# Mutating a minibinder against Translation machinery-associated protein 16-like

The target is Translation machinery-associated protein 16-like, from Hydroidolina.

Target sequence: MPKAEKIKKGKSNKEIHPNSRKASQISKSIHKQEKKQKQKEHLNERQKALREKLFWFKCEIEPVKDKYSLIEVSELILKYINRFEKRIDEIEKLNKLNEELGRHGQAHSAEYSALKLVREKETNLINDGCFEAPDITNRVVVKVLRDWSGELKDLPKIKLKCFKKMSGNSEDNILQ

Starting binder: NPSPSEVFKRYIEEAERVVKQEGLPFFALLPAIDAWDDNGGSLSDAQIKAIVEEGVAEARRLAQ

The two are predicted to dock like this:
Amino acid sequence: MPKAEKIKKGKSNKEIHPNSRKASQISKSIHKQEKKQKQKEHLNERQKALREKLFWFKCEIEPVKDKYSLIEVSELILKYINRFEKRIDEIEKLNKLNEELGRHGQAHSAEYSALKLVREKETNLINDGCFEAPDITNRVVVKVLRDWSGELKDLPKIKLKCFKKMSGNSEDNILQ
Amino acid sequence: NPSPSEVFKRYIEEAERVVKQEGLPFFALLPAIDAWDDNGGSLSDAQIKAIVEEGVAEARRLAQ
Repeated sequence: MPKAEKIKKGKSNKEIHPNSRKASQISKSIHKQEKKQKQKEHLNERQKALREKLFWFKCEIEPVKDKYSLIEVSELILKYINRFEKRIDEIEKLNKLNEELGRHGQAHSAEYSALKLVREKETNLINDGCFEAPDITNRVVVKVLRDWSGELKDLPKIKLKCFKKMSGNSEDNILQ
Repeated sequence: NPSPSEVFKRYIEEAERVVKQEGLPFFALLPAIDAWDDNGGSLSDAQIKAIVEEGVAEARRLAQ
């Protein structure tokens, strides 16, 4: 009755040593998976950022207006670019108060810097004619945007166009 | 019985109406839409109601 054989079943308790070839191959596979996962997360973040922007336009368009002129689109885009002005002003007022009270450091410095950077980048885009927004000069796009539920799957159905800032200055100022 | 997609659309459209009527921040609804998207129609009617109502509740909290 070889019960000792079962208890001492020649099971080696050898662990996989660090730096083995198998451990190296597993490590390389993990790093490749991490890179692919980061790429998916980055793409998803871009899609959600675009969705947030287009949802803003969805909520700002008028309920019964068929389409928008280029000047009206420009005005909406400027309103969008300035969407953080209240928060920026709040941070600036807090920092000014803290400075007057002799306190050191800046409140919300990372948020403040990020908001100002976004505003600057978006302002440059509209000035250069590179600001992407829903093409609401087209009545079909207005309807698609109005009927959109905000779901990511339907995001590609919303036609985008690049817009440039349109001045309120008319050619009437040129007539002398 | 309505599909989960029809239930979600009904709740989100009602939430949009409430947010607009009360002057609440409409971007507060985006996390509910994200949760719906992430679960791909696998939510029960009660779960759909809960995520959308939480969006409205958050919008009200932010407005205060």

Every structure and binding outcome here is computed, and none is measured in an experiment.

## Round 1

Q: What does W36→S do in the binder's second helix?

A: The variant is predicted to bind worse. Serine keeps a hydrogen bond to target E151 but loses tryptophan's packing against it, suggesting that the ring's broad surface matters. The starting design remains the template, the best design so far and the base for the next mutation.

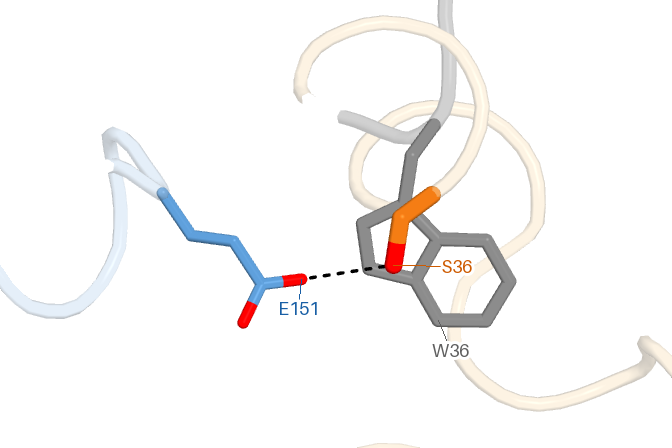
W36→S beside target E151, with the old side chain gray, the new one orange and target residues blue. Throughout, dashed lines are the polar contacts of just the one model drawn; the text counts only contacts that most of the models share.

## Round 2

Q: How does E16→A, in the first helix, fare?

A: It ranks far higher and becomes the template. Glutamate forms a salt bridge with target K58, whereas alanine only grazes target C59. Meanwhile, binder F8 gains contact with target S149, and binder K9 pairs with target D147. The smaller side chain may let the helix settle more favorably.

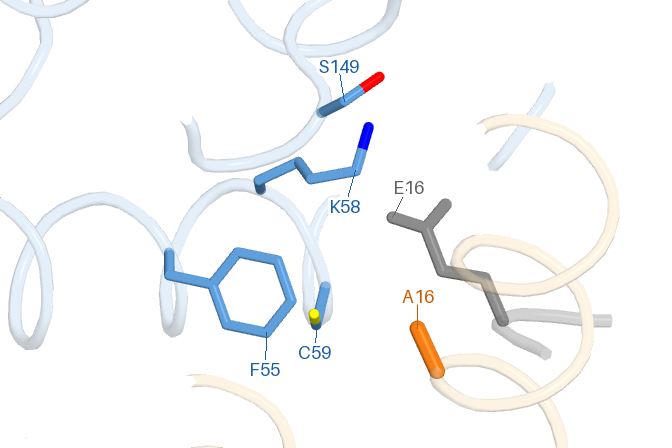
E16→A with target F55, K58, C59 and S149.

## Round 3

Q: What follows from L30→K in the second helix?

A: Predicted binding is far worse, so leucine stays. It lies against target R51, E52 and F55, while lysine engages only E52, adding a salt bridge. That charge pair apparently cannot replace the nonpolar cover over F55.

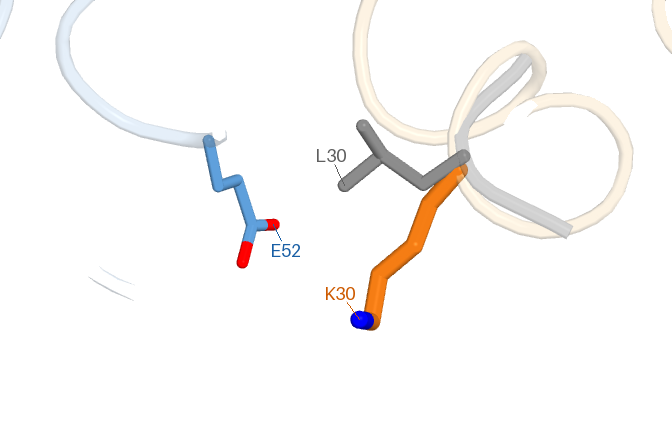
L30→K near target E52, with the old binder laid onto the new pose.

## Round 4

Q: Where does E13→Y, in the first helix, rank?

A: Far lower, leaving the template unchanged. Glutamate makes a salt bridge with target K58, but the tyrosine variant cannot be placed reliably on the target. A bulky ring may be hard to accommodate here.

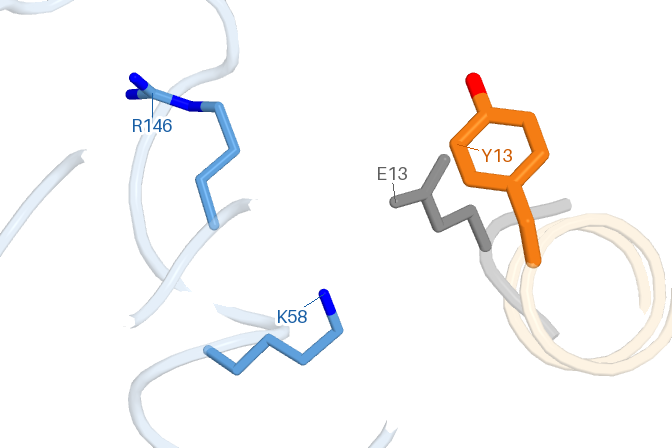
E13→Y with target K58 and R146.

## Round 5

Q: What if K9→E reverses a charge on the first helix?

A: This is predicted to impair binding severely and is dropped. Lysine rests against target D147 in a salt bridge. The variant has no dependable bound structure, though glutamate would plausibly repel that aspartate.

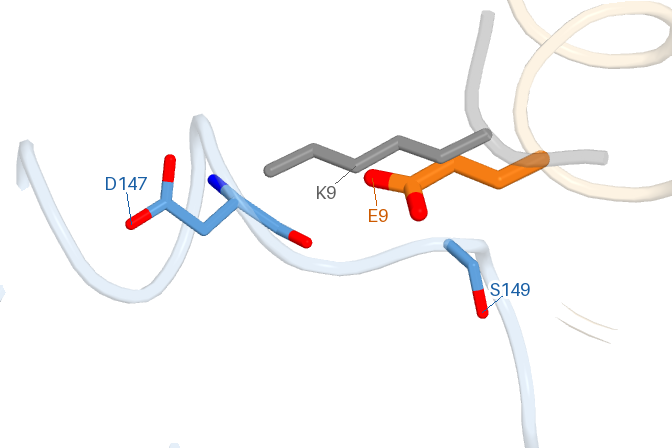
K9→E with target D147 and S149.

## Round 6

Q: How does D34→Y in the second helix compare with the template?

A: It is a much poorer predicted binder, so aspartate stays. The variant's placement is uncertain, but neutral tyrosine cannot reproduce aspartate's salt bridge with target R51, which may account for the loss.

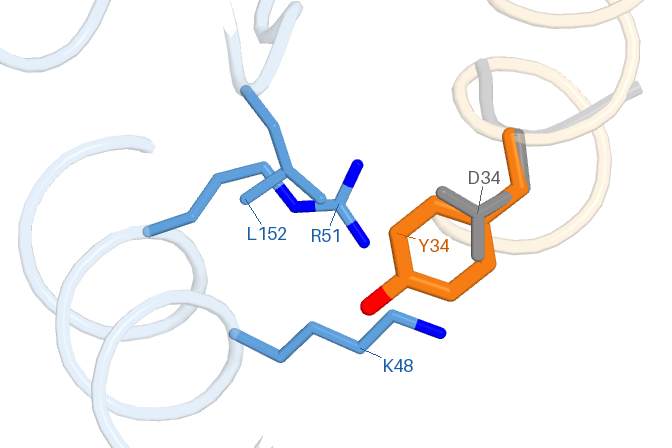
D34→Y laid onto the earlier design's pose, with target K48, R51 and L152.

## Round 7

Q: What about D37→W, a turn further along?

A: The variant is expected to be a far weaker binder and is set aside. Aspartate touches target E151 despite their like charges. Tryptophan removes the binder's charge here, yet no credible complex emerges, perhaps because the ring is too large.

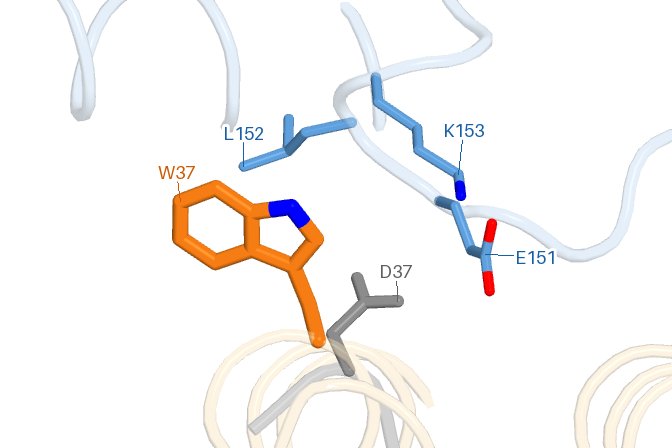
D37→W with target E151, L152 and K153.

## Round 8

Q: What comes of F26→M, early in the second helix?

A: It ranks far lower, and phenylalanine is retained. The ring lies across target F55, W56, C59 and E60. Methionine is also nonpolar, though more flexible, but its variant has no trustworthy placement from which to read a cause.

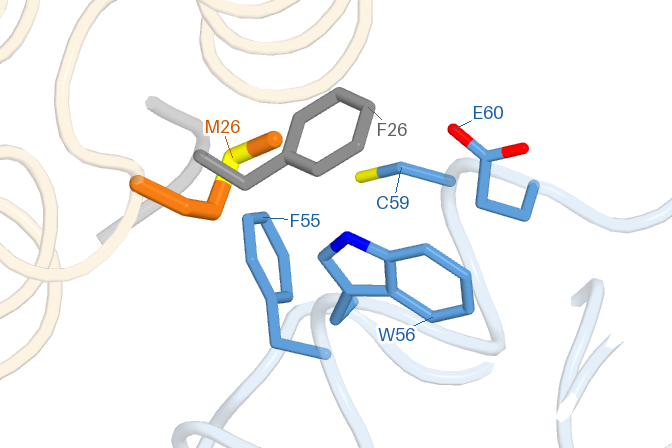
F26→M with target F55, W56, C59 and E60.

## Round 9

Q: How does the design respond to F8→S in the first helix?

A: It is predicted to bind far worse, so the template stands. Phenylalanine leans on target S149; with serine, the binding arrangement is unresolved. The ring may support the interface, the binder's own fold, or both.

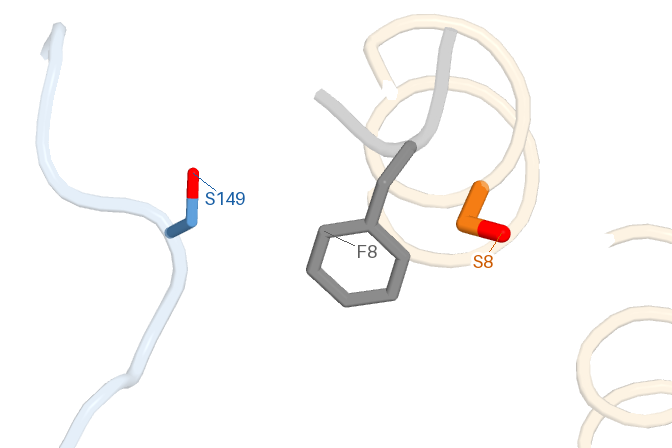
F8→S beside target S149.

## Round 10

Q: What does D37→E do in the second helix?

A: It is predicted to improve binding and joins E16→A in the template. Like aspartate, glutamate sits against the negative target E151. It also forms a salt bridge with target R51, touches target L152, and hydrogen-bonds to the target backbone at L152 and K153. Aspartate makes most of these contacts in the starting design but lacks them after E16→A, so the extra methylene probably restores reach.

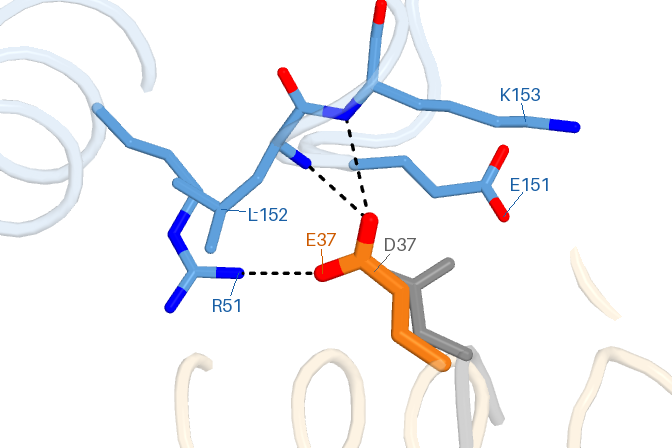
D37→E with target R51, E151, L152 and K153.

## Round 11

Q: Where does K20→R, late in the first helix, rank?

A: About level with the template, which keeps lysine. Lysine just brushes target C59 and E60, while arginine hydrogen-bonds to the target backbone at E60 and I61 and meets target E62. Losses elsewhere, including binder F26 against target E60, may offset these gains.

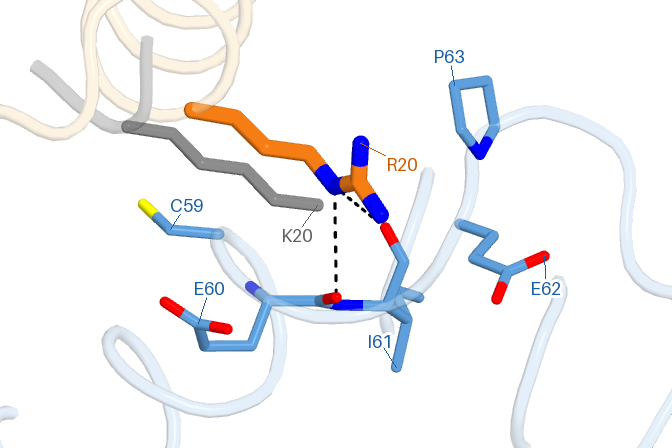
K20→R with target C59, E60, I61 and E62.

## Round 12

Q: What happens with A16→V in the first helix?

A: Predicted binding hardly changes, and alanine stays. Valine keeps the contact with target C59 and adds target F55, while binder E37 loses its hydrogen bond to target K153. There seems to be room for a little more nonpolar bulk, without net benefit.

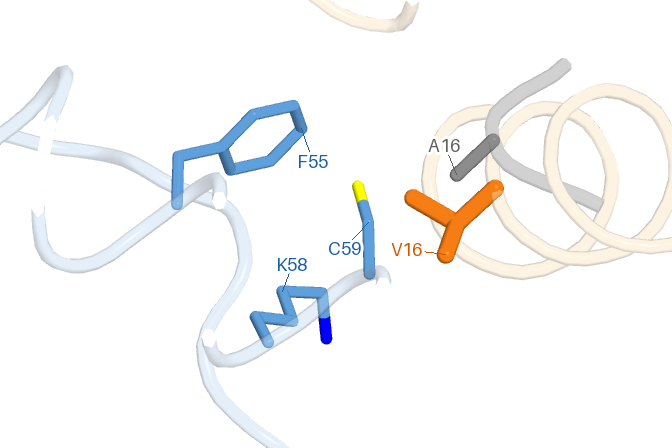
A16→V with target F55, K58 and C59.

## Round 13

Q: How does F8→N fare in the first helix?

A: It gives a far poorer predicted binder and is discarded. Phenylalanine contacts target S149, whereas the asparagine variant cannot be positioned with confidence. Together with serine, this suggests that smaller polar residues cannot stand in for the ring.

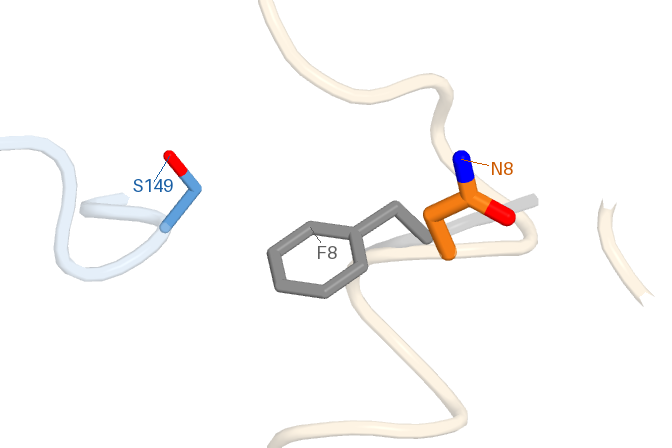
F8→N beside target S149.

## Round 14

Q: What is the effect of I33→P, within the second helix?

A: Much weaker binding is expected, so isoleucine remains. It nestles against target F55, G150 and E151. The variant's contacts are uncertain, but proline lacks the backbone hydrogen-bond donor that a helix uses and probably distorts this binding surface.

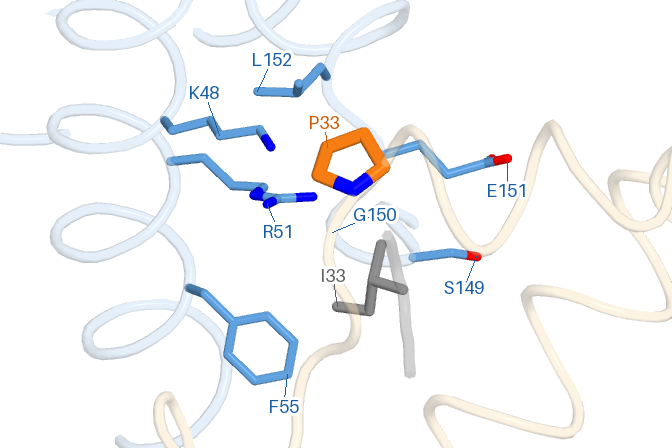
I33→P laid onto the earlier design's pose, with target residues including F55, G150 and E151.

## Round 15

Q: And K9→L, in the first helix?

A: It ranks far lower and is not kept. Leucine touches target S149 but gives up lysine's packing and salt bridge with target D147. Since both neutral and negative replacements fare badly, the positive charge appears important.

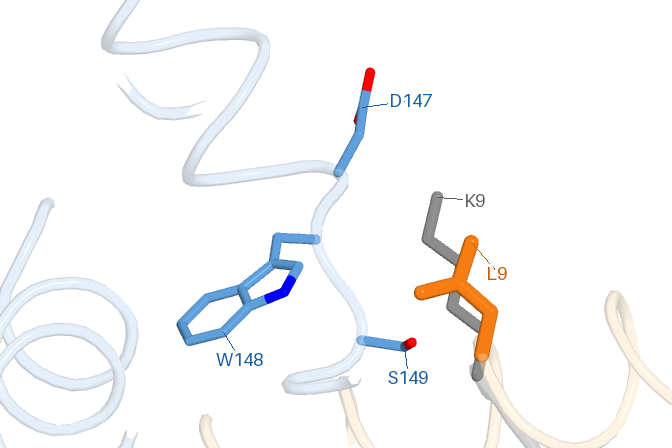
K9→L with target D147, W148 and S149.

## Round 16

Q: What does E13→N bring to the first helix?

A: The variant is predicted to bind better and becomes the template. The salt bridge with target K58 turns into a hydrogen bond, and binder K9 and I12 gain contact with target S149, among other shifts. Unlike tyrosine, compact asparagine may keep the polar link while letting the helix sit closer.

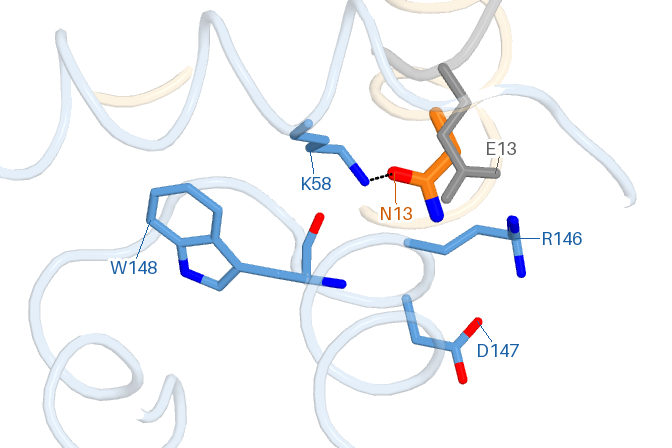
E13→N with target K58, R146, D147 and W148.

## Round 17

Q: How does L30→F in the second helix compare?

A: It ranks about the same, and leucine is kept. Both side chains contact target E52 and F55. Phenylalanine also reaches target R51, but binder E37 loses its salbridge to that arginine, so the changes may cancel.

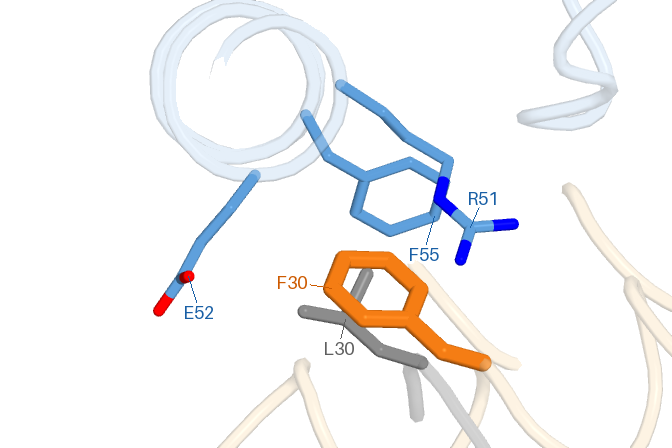
L30→F with target R51, E52 and F55.

## Round 18

Q: What results from F26→S in the second helix?

A: Predicted binding is much the same, and the template is retained. Phenylalanine meets target E52, F55 and W56, while serine meets target F55 and C59. The contacts do not explain why serine is tolerated when methionine, on an earlier template, is not.

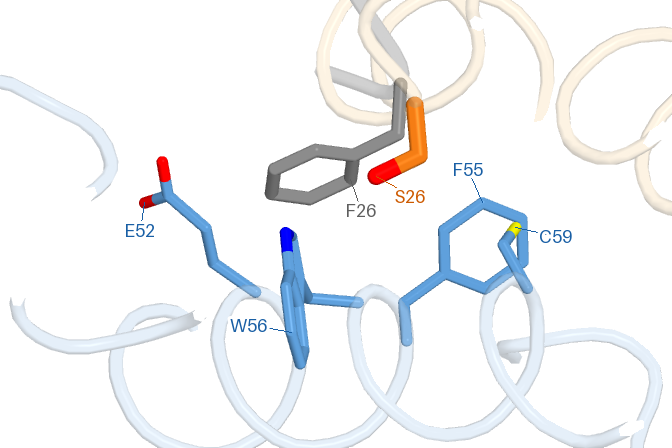
F26→S with target E52, F55, W56 and C59.

## The final design

The best design carries E13→N, E16→A and D37→E, and is predicted to bind far better than the start, with a confidently modelled interface.

Final binder: NPSPSEVFKRYINEAARVVKQEGLPFFALLPAIDAWEDNGGSLSDAQIKAIVEEGVAEARRLAQ

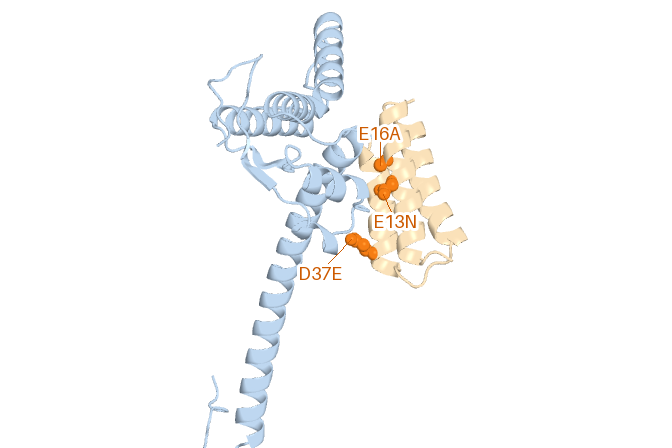
The whole final complex, with the target pale blue, the binder pale orange and side chains that differ from the start as orange spheres.

## What this target wants

On the binder's first helix, the predictions favor a large nonpolar ring at 8 and a positive charge at 9, both beside target S149. Lysine's advantage may involve target D147, although that salt bridge is absent from the final model. Position 13 suits a compact hydrogen-bonding partner for target K58, and 16 a small nonpolar residue. Lysine and arginine serve about equally at 20.

On the second helix, they favor nonpolar cover over target F55, supplied by binder F26, L29, L30 and I33. Position 30 accepts leucine or phenylalanine, while the requirement at 26 remains unclear. Tryptophan is preferred to serine at 36, against target E151. Acidic residues at 34 and 37 pair with target R51, with glutamate at 37 also reaching the target backbone at L152.

The predictions disfavor smaller polar residues at binder position 8, loss of the positive charge at 9, bulky aromatics at 13, 34 or 37, methionine at 26, lysine at 30 and proline at 33.